# Designing a nanobody against an archaeal 4Fe-4S ferredoxin

Target ferredoxin: MYPIINKDYCKGCNLCVEVCPRRVFEKGMEITHRGYYAAVVKYKEQCTNFKIPNGGKPLCEICWLTCPEHAIEFKED

Starting nanobody (both chains numbered sequentially, without an antibody scheme): QVQLQESGGGLVQAGGSLRLSCAASGYTYSISPMGWYRQAPGKEREFVAAISRSGYTGYADSVKGRFTISRDNAKNTVYLQMNSLKPEDTAVYYCAALSREYYPRRYWGQGTQVTVSS

This is the structural model for those sequences.
């Protein structure tokens, strides 16, 4: 289980980059269709939730609470 | 269906400390991350700190080393220990919580004023 960023919502504030305790996110280098440099999930394997099996509950949701645009969801592998 | 109630705000001199509390009530079963935002006059609301149910924490750079977030899962309560307060920490502090259920839903408290005098 790992975070994904919905580029339709992300406005590139980079709070997820700042606050993630495992440095899963980085600043994006490609502009979205909305004109923002959305953050990217670069190191999904570093997420504390990565080894949680499908159907499990995440142990860390800091990025999820932090995102002001609600652009972050957790995806199962 | 979730209510958040903050307490512990007040007036304090620079260099001082305050401890904020936020208790969640209602359908708290689905609540996992809880945290704090703040809003100073004329500014946008900004992230301060968050804690997961499992105890993982994240902090804004402006408060790292000065503020400590903690929680008591049995009481559905989150705490913000604020040390080495500065006048720029003056704001209304809002508790936030996020539901894990089908539909992610963010809940907000009514806010508590923190004023740091120089």
């Amino acid at each position: 289980m790992y975070p994904i960023i919905n580029k339709d919502y992300c406005k590139g504030c980079n709070l997820c980059v700042e606050v993630c305790p495992r440095r899963v996110f980085e600043k994006g280098m490609e502009i979205t269709h909305r004109g923002y440099y959305a953050a990217v999930v670069k190191y999904k394997e570093q997420c504390t939730n990565f080894k949680i099996p499908n159907g499990g509950k995440p142990l860390c949701e800091i990025c999820w609470l932090t995102c002001p645009e609600h652009a972050i969801e957790f995806k199962e592998d | 269906q979730v209510q958040l109630q903050e307490s512990g705000g007040g007036l304090v001199q620079a260099g001082g400390s305050l401890r904020l509390s936020c208790a969640a009530s209602g359908y708290t079963y689905s609540i996992s991350p809880m945290g704090w935002y703040r809003q100073a006059p004329g500014k946008e609301r900004e992230f301060v700190a968050a804690i997961s149910r499992s105890g993982y924490t994240g902090y804004a750079d402006s408060v790292k080393g000065r503020f400590t977030i903690s929680r008591d899962n049995a009481k559905n309560t989150v705490y913000l220990q604020m040390n080495s307060l500065k006048p720029e920490d003056t704001a209304v502090y809002y508790c936030a919580a996020l539901s894990r259920e089908y539909y992610p839903r963010r809940y907000w408290g009514q806010g508590t004023q923190v004023t740091v005098s120089s």

Every structure and binding outcome here comes from computation, not experiment.

## Mutant 1

The predicted annotation for Pro33 to Met, Thr57 to Glu and Arg100 to Thr in the binder is affinity-reducing. In the starting design, CDR1's Pro33 rests against target Glu61 and Leu65, while CDR3's Arg100 forms a salt bridge with that glutamate. Thr57, in CDR2, is peripheral. The mutant cannot be placed reliably, so the lost bridge is only one possible cause.

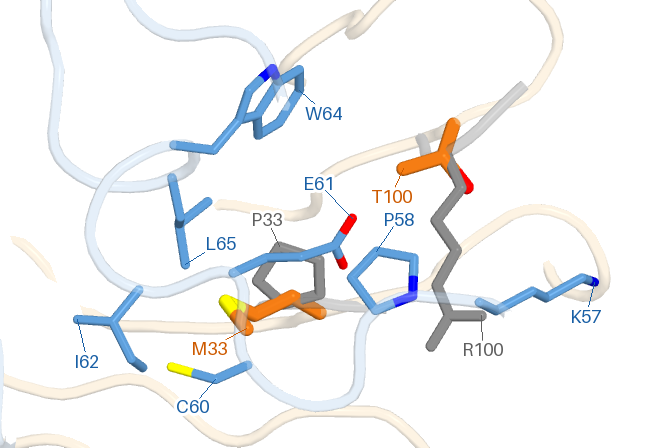
Binder edits Pro33 to Met and Arg100 to Thr near target Glu61, Trp64 and Leu65, with old side chains gray, new ones orange and target residues blue. These views use one predicted model apiece and draw its polar contacts as dashes; the text goes by what most predictions agree on, which may be fewer bonds.

## Mutant 2

Arg100 to Ile with Arg106 to Val is evaluated for binding, and the computed call is unfavorable. Arg106, in CDR3, hydrogen-bonds to the backbone of target Trp64, Leu65 and Cys67. A valine side chain cannot donate such bonds, but with both arginines gone and the pose uncertain, neither edit can be singled out.

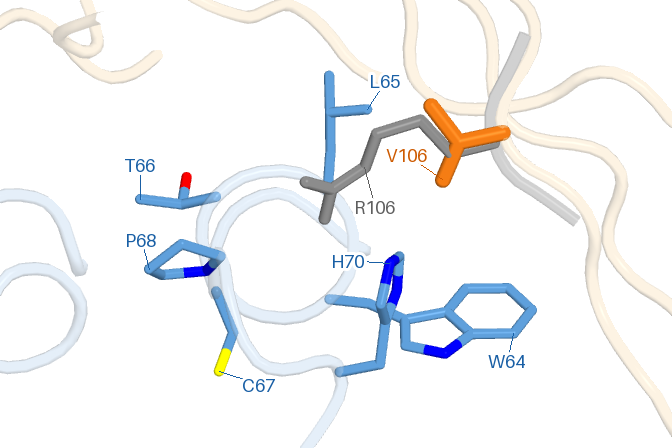
Binder Arg106 to Val, laid onto the earlier pose, near target Trp64, Leu65 and Cys67.

## Mutant 3

Against the target, Gly35 to Tyr, Ser52 to Lys and Leu98 to Arg make for a much worse predicted binder. Gly35 and Leu98 face target Leu65, and Ser52 bonds to the backbone of target Leu59. No dependable pose emerges. Bulk and charge may be hard to accommodate against this largely nonpolar surface.

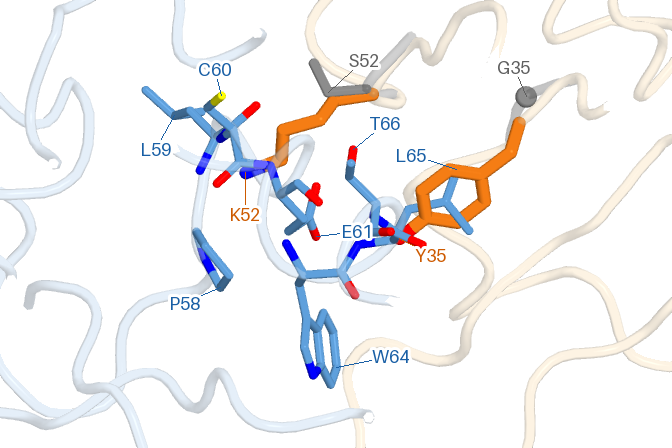
Binder Ser52 to Lys and Gly35 to Tyr, laid onto the earlier pose, near target Leu59 and Leu65.

## Mutant 4

For the binder in complex with the target, Ile51 to Tyr, Leu98 to Met and Arg106 to Glu form an affinity-reducing change in the model. Ile51 only grazes target Ile62, whereas Leu98 lies against target Trp64 and Leu65. The new arrangement is unclear, though glutamate could not replace Arg106 as a donor to backbone carbonyls.

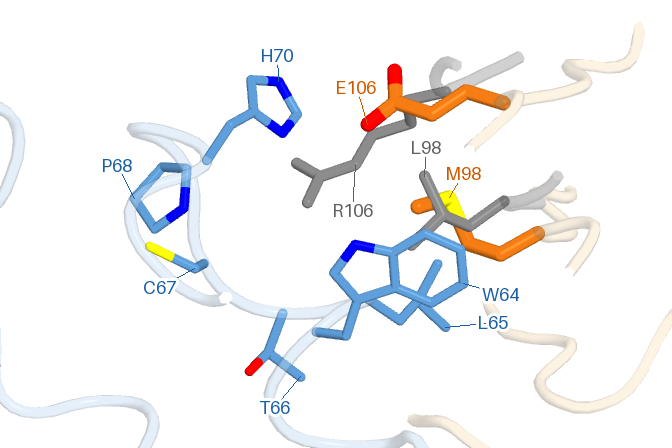
Binder Arg106 to Glu and Leu98 to Met near target Trp64, Leu65 and Cys67.

## Mutant 5

Checked in silico, Gly35 to Ala, Tyr56 to Glu and Ala96 to Gly look like a wash. CDR2's Tyr56 covers target Thr48, Leu59 and Cys60; glutamate gives up Leu59 but hydrogen-bonds to Thr48. Positions 35 and 96 make no lasting contact. Binder Ser32 and Tyr37 lose hydrogen bonds, perhaps offsetting the gain. The starting design remains the best design so far.

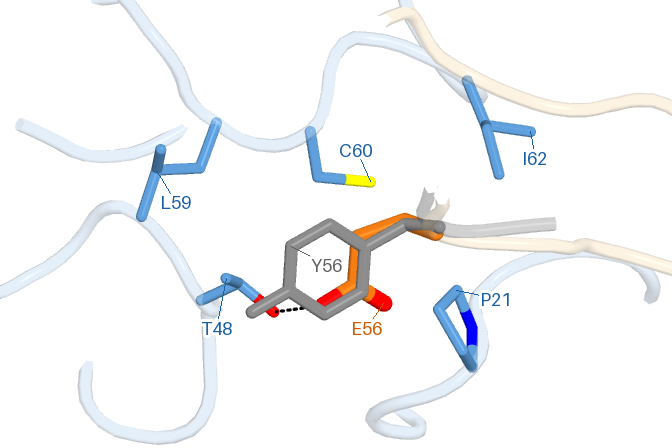
Binder Tyr56 to Glu near target Thr48, Leu59 and Cys60.

## Mutant 6

There is reason to expect that Thr57 to Ile, Gly58 to Leu and Leu98 to Ile make binding weaker. Binder Thr57 and Gly58 both skim target Ile62, and Leu98 meets target Trp64 and Leu65. Larger side chains might crowd the CDR2 edge, but the pose is too uncertain to tell.

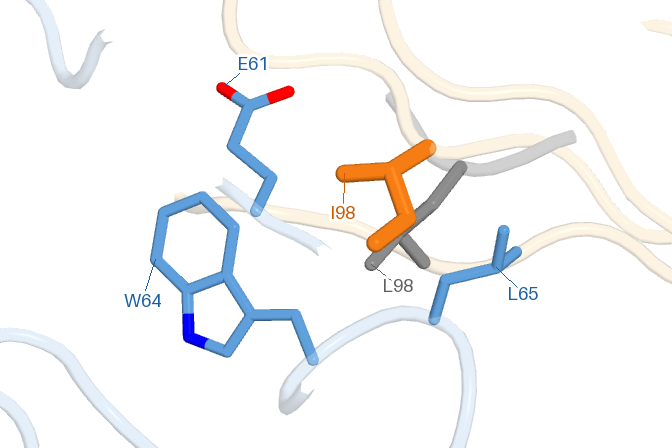
Binder Leu98 to Ile near target Glu61, Trp64 and Leu65.

## Mutant 7

The predicted annotation for Pro33 to Ala, Ser52 to Ala and Tyr56 to Glu is affinity-enhancing. Ala52 trades serine's hydrogen bond for nonpolar contact with target Cys60 and Ile62. Glu56 bonds to target Thr48 and reaches Pro21 and Arg22, while Ala33 only brushes target Leu65.

Binder Arg53 and Ser54 now pair backbone to backbone with target Leu59, suggesting that smaller side chains let CDR2 settle closer. Glu56 also appeared in the neutral mutant 5, so it may need its present partners. All three edits carry forward.

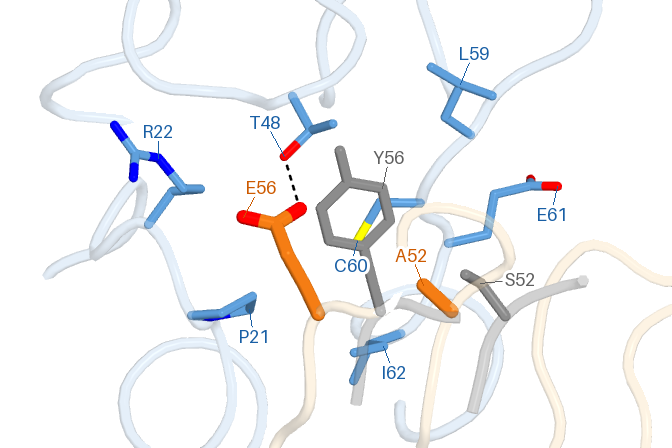
Binder Tyr56 to Glu and Ser52 to Ala near target Arg22, Thr48, Cys60 and Ile62.

## Mutant 8

Ala52 to Val, Tyr59 to Gln and Arg100 to Gln are evaluated together, and the computed call is strongly unfavorable. No trustworthy pose results. Valine may overfill Ala52's space beside target Cys60 and Ile62, and glutamine cannot keep Arg100's salt bridge with target Glu61. Binder Tyr59 had little contact to lose.

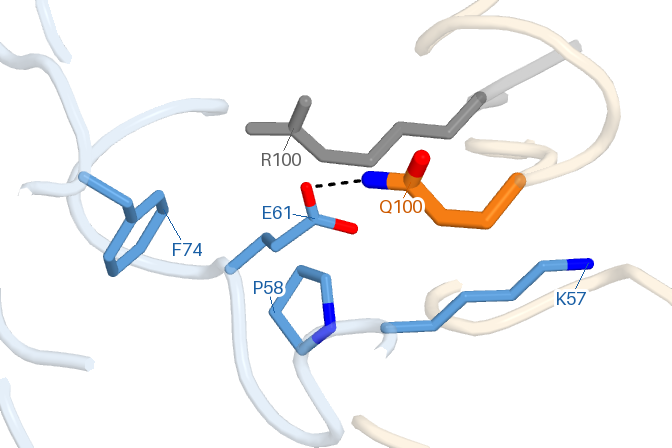
Binder Arg100 to Gln near target Lys57, Pro58 and Glu61.

## Mutant 9

Against the target, Tyr29 to Gly, Ser32 to Asp and Glu56 to Thr make for a far worse modelled binder. Tyr29 grazes target Lys57, Ser32 bonds to target Glu61, and Glu56 bonds to target Thr48. Threonine may be too short to do the same, although the mutant's placement is unresolved.

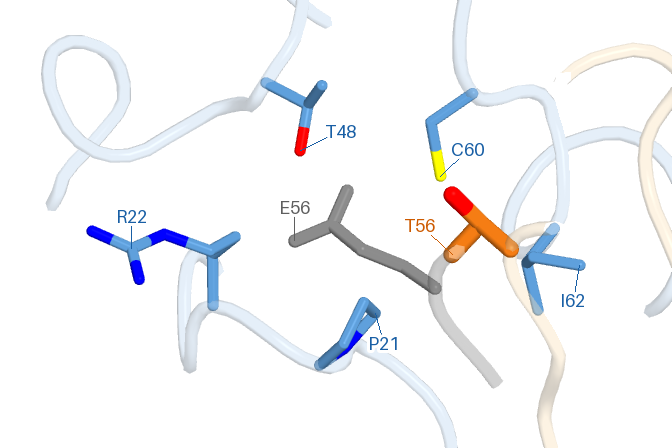
Binder Glu56 to Thr near target Pro21, Arg22 and Thr48.

## Mutant 10

In complex with the target, the Ser32 to Asp, Ser99 to Arg and Arg100 to Val variant is predicted to be affinity-enhancing. Asp32 exchanges a hydrogen bond with target Glu61 for a salt bridge with target Lys57, despite Glu61's nearby negative charge. Val100 gives up arginine's bridge and leans on target Trp64, while Ala33 gains a backbone hydrogen bond to target Glu61. Position 99 has no stable contact before or after.

The Arg100 bridge thus seems dispensable in this setting, although earlier mutants lacking it lost ground. All three edits join the best design so far.

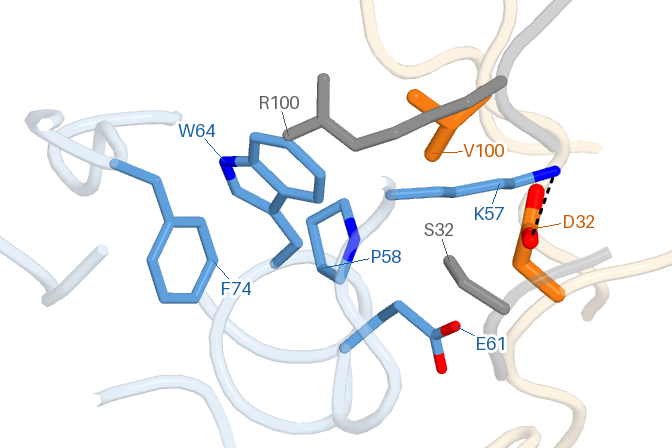
Binder Arg100 to Val and Ser32 to Asp near target Lys57, Glu61 and Trp64.

## Mutant 11

Checked in silico, Ala52 to Gly, Ser54 to Thr and Arg106 to Lys look like a major downgrade. Gly52 loses the snug contact with target Cys60 and Ile62. Thr54 still bonds to target Leu59, but no longer backbone to backbone. Lys106 reaches the backbone of target Leu65 but not Trp64 or Cys67, probably because its amine cannot span what a guanidinium group can. Even conservative edits can strip away contacts.

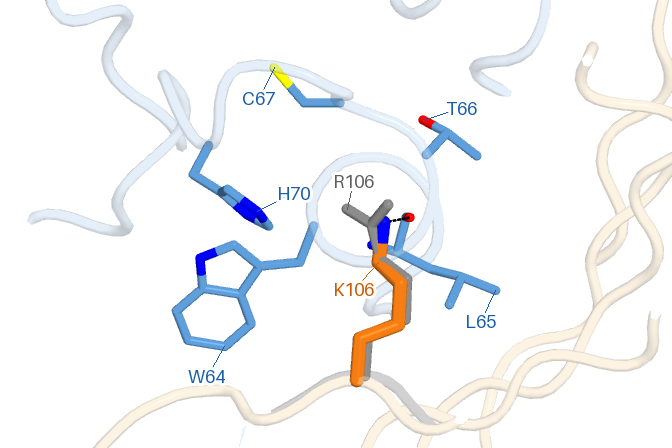
Binder Arg106 to Lys near target Trp64, Leu65 and Cys67.

## Mutant 12

There is reason to expect that Ala97 to Tyr and Leu98 to Pro make binding weaker. Tyr97 finds no steady partner. Pro98 keeps target Trp64 and Leu65 but loses Glu61, which also slips away from binder Asp32 and Ala33's backbone bond. Proline may reshape CDR3 enough to disturb neighboring CDR1.

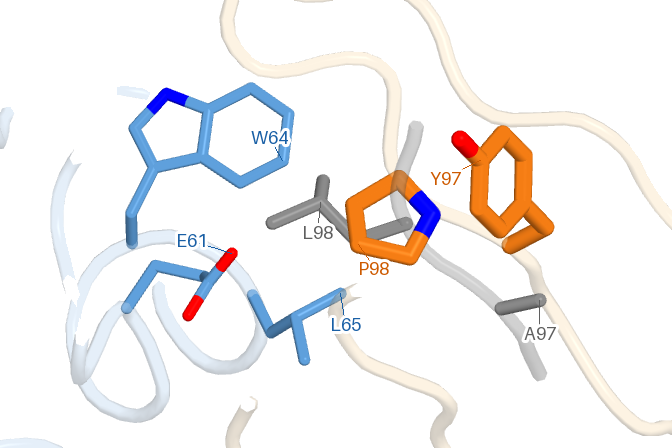
Binder Leu98 to Pro and Ala97 to Tyr near target Glu61, Trp64 and Leu65.

## Mutant 13

The predicted annotation for Ala50 to Lys, Ser54 to Trp and Leu98 to Phe is strongly affinity-reducing. Ala50 sits against target Ile62, Ser54 against target Leu59, and Leu98 against target Trp64 and Leu65. Each edit enlarges a contacting residue, so crowding is plausible, but no reliable complex is available to confirm it.

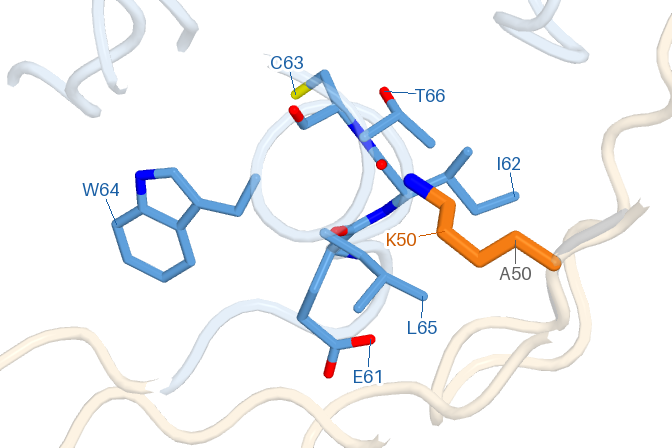
Binder Ala50 to Lys, laid onto the earlier pose, near target Ile62 and Leu65.

## Mutant 14

Ala33 to Pro with Thr57 to Tyr is evaluated, and the computed call is highly unfavorable. The pose becomes uncertain. Proline lacks an amide hydrogen, so restoring it may break Ala33's backbone bond to target Glu61. Tyrosine also adds bulk where Thr57 skims target Val19, Pro21 and Ile62.

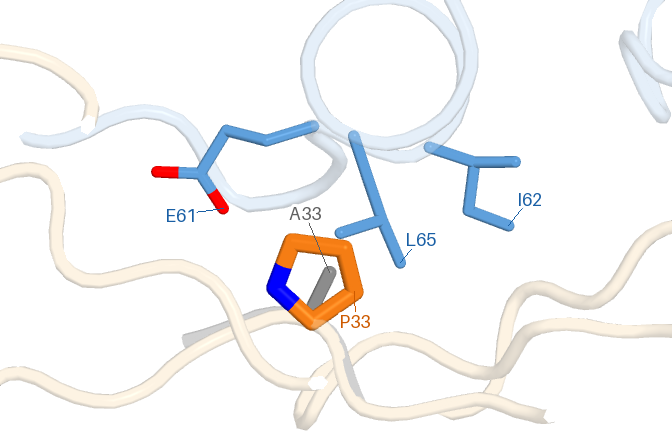
Binder Ala33 to Pro near target Glu61, Ile62 and Leu65.

## Mutant 15

Against the target, Tyr29 to Gly, Arg53 to Ser and Tyr59 to Trp make for a better predicted binder. Arg53 bridges to target Glu61 but sits near the like-charged target Lys57. Ser53 avoids that repulsion, hydrogen-bonds to Glu61 and pairs with the backbone of target Leu59. Gly29 stays clear, and Trp59 only brushes target Glu18 and Val19. All three edits are kept.

Gly29 and Asp32 have now both appeared in improved designs, making Glu56 to Thr the likeliest cause of mutant 9's decline.

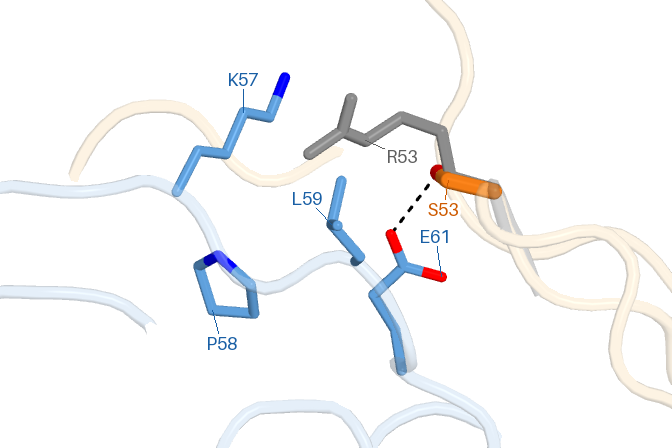
Binder Arg53 to Ser near target Lys57, Leu59 and Glu61.

## Mutant 16

For the binder in complex, Asp32 to Ser, Glu56 to Tyr and Gly58 to Asp are modelled as a sharply affinity-reducing change. The reversions remove the carboxylates that engage target Lys57 and Thr48, and Asp58 puts charge near target Val19 and Ile62. Without a settled pose, their effects cannot be separated.

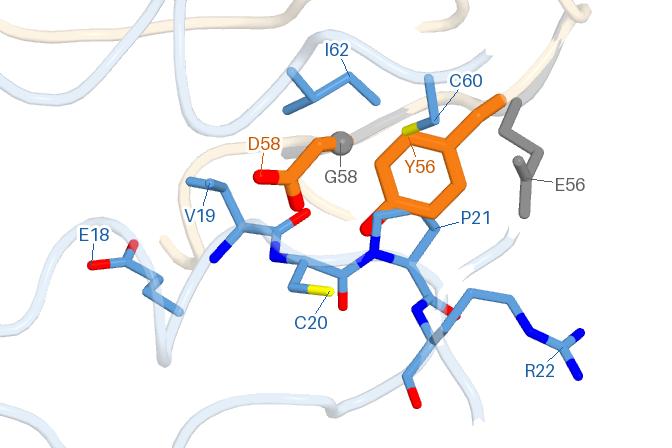
Binder Glu56 to Tyr and Gly58 to Asp, laid onto the earlier pose, near target Val19, Pro21 and Ile62.

## Mutant 17

Checked in silico, Leu98 to Ile and Tyr102 to Asp look like an upgrade. Ile98 keeps leucine's contacts with target Glu61, Trp64 and Leu65, and position 102 stays off the interface. Binder Val100 gains target Lys57 and Pro58, and Tyr103 replaces Pro104 against target Trp64, suggesting a subtle reseating of CDR3. Both edits carry forward. Mutant 6 also had Ile98, so its decline may have come from its CDR2 edits or its different background.

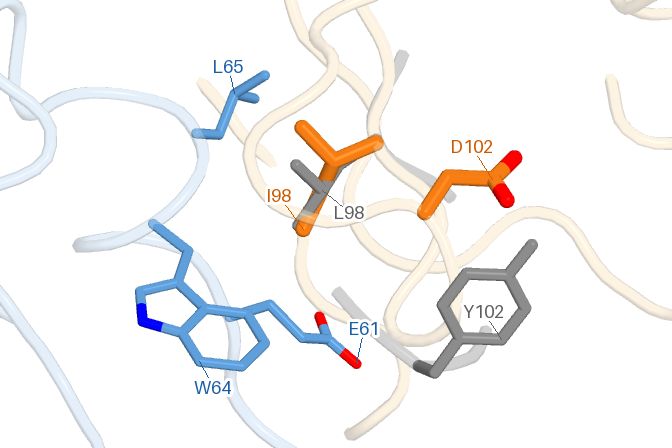
Binder Leu98 to Ile and Tyr102 to Asp, shown with target Glu61, Trp64 and Leu65.

## Mutant 18

There is reason to expect that Ser30 to Gly and Arg106 to Glu make binding much weaker. Gly30 loses serine's hydrogen bond to target Lys57. Glu106 bonds to target His70 but abandons the backbone of Leu65 and Cys67, and binder Tyr103 lets go of target Trp64 and Ile72. The new bond apparently cannot repay these losses.

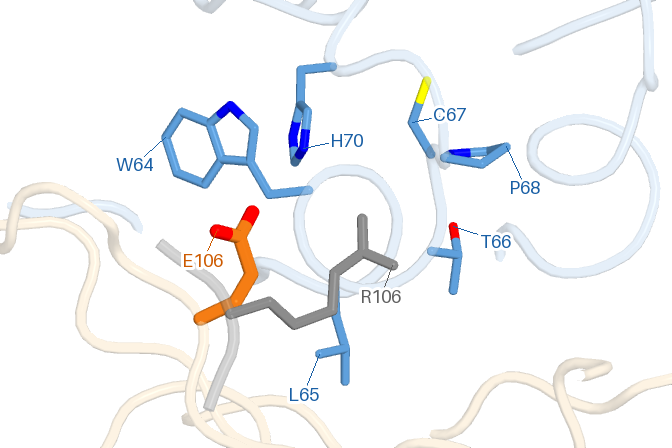
Binder Arg106 to Glu near target Leu65, Cys67 and His70.

## What this target wants

The overall best is mutant 17, which combines the edits of mutants 7, 10, 15 and 17. It has a confidently modelled interface and is predicted to bind far better than the start.

Final sequence: QVQLQESGGGLVQAGGSLRLSCAASGYTGSIDAMGWYRQAPGKEREFVAAIASSGETGWADSVKGRFTISRDNAKNTVYLQMNSLKPEDTAVYYCAAIRVEDYPRRYWGQGTQVTVSS

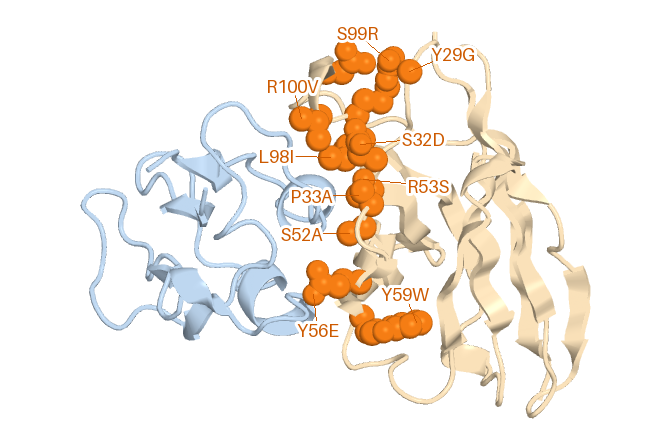
The final complex, with the target pale blue, the binder pale orange and side chains that differ from the start as orange spheres.

The predictions favor small binder residues at 33, 50 and 52 to 54, fitting closely along target Leu59 to Leu65 and allowing backbone hydrogen bonds. They favor aliphatic Ile98 and Val100, with aromatic Tyr103, around target Trp64. The unedited framework residues Tyr37 and Phe47 add contacts with target Leu65 and Val19, respectively.

The preferred polar anchors are Ser30 and Asp32 for target Lys57, Ser53 for target Glu61, Glu56 for target Thr48, and Arg106 for the backbone of target Leu65 and Cys67.

The predictions disfavor replacing Arg106, moving away from alanine at 52 once it is in place, adding bulk at 50, 54, 57 or 58, and introducing proline at 33 or 98. Every mutant combined several edits, so these preferences remain inferences about individual positions.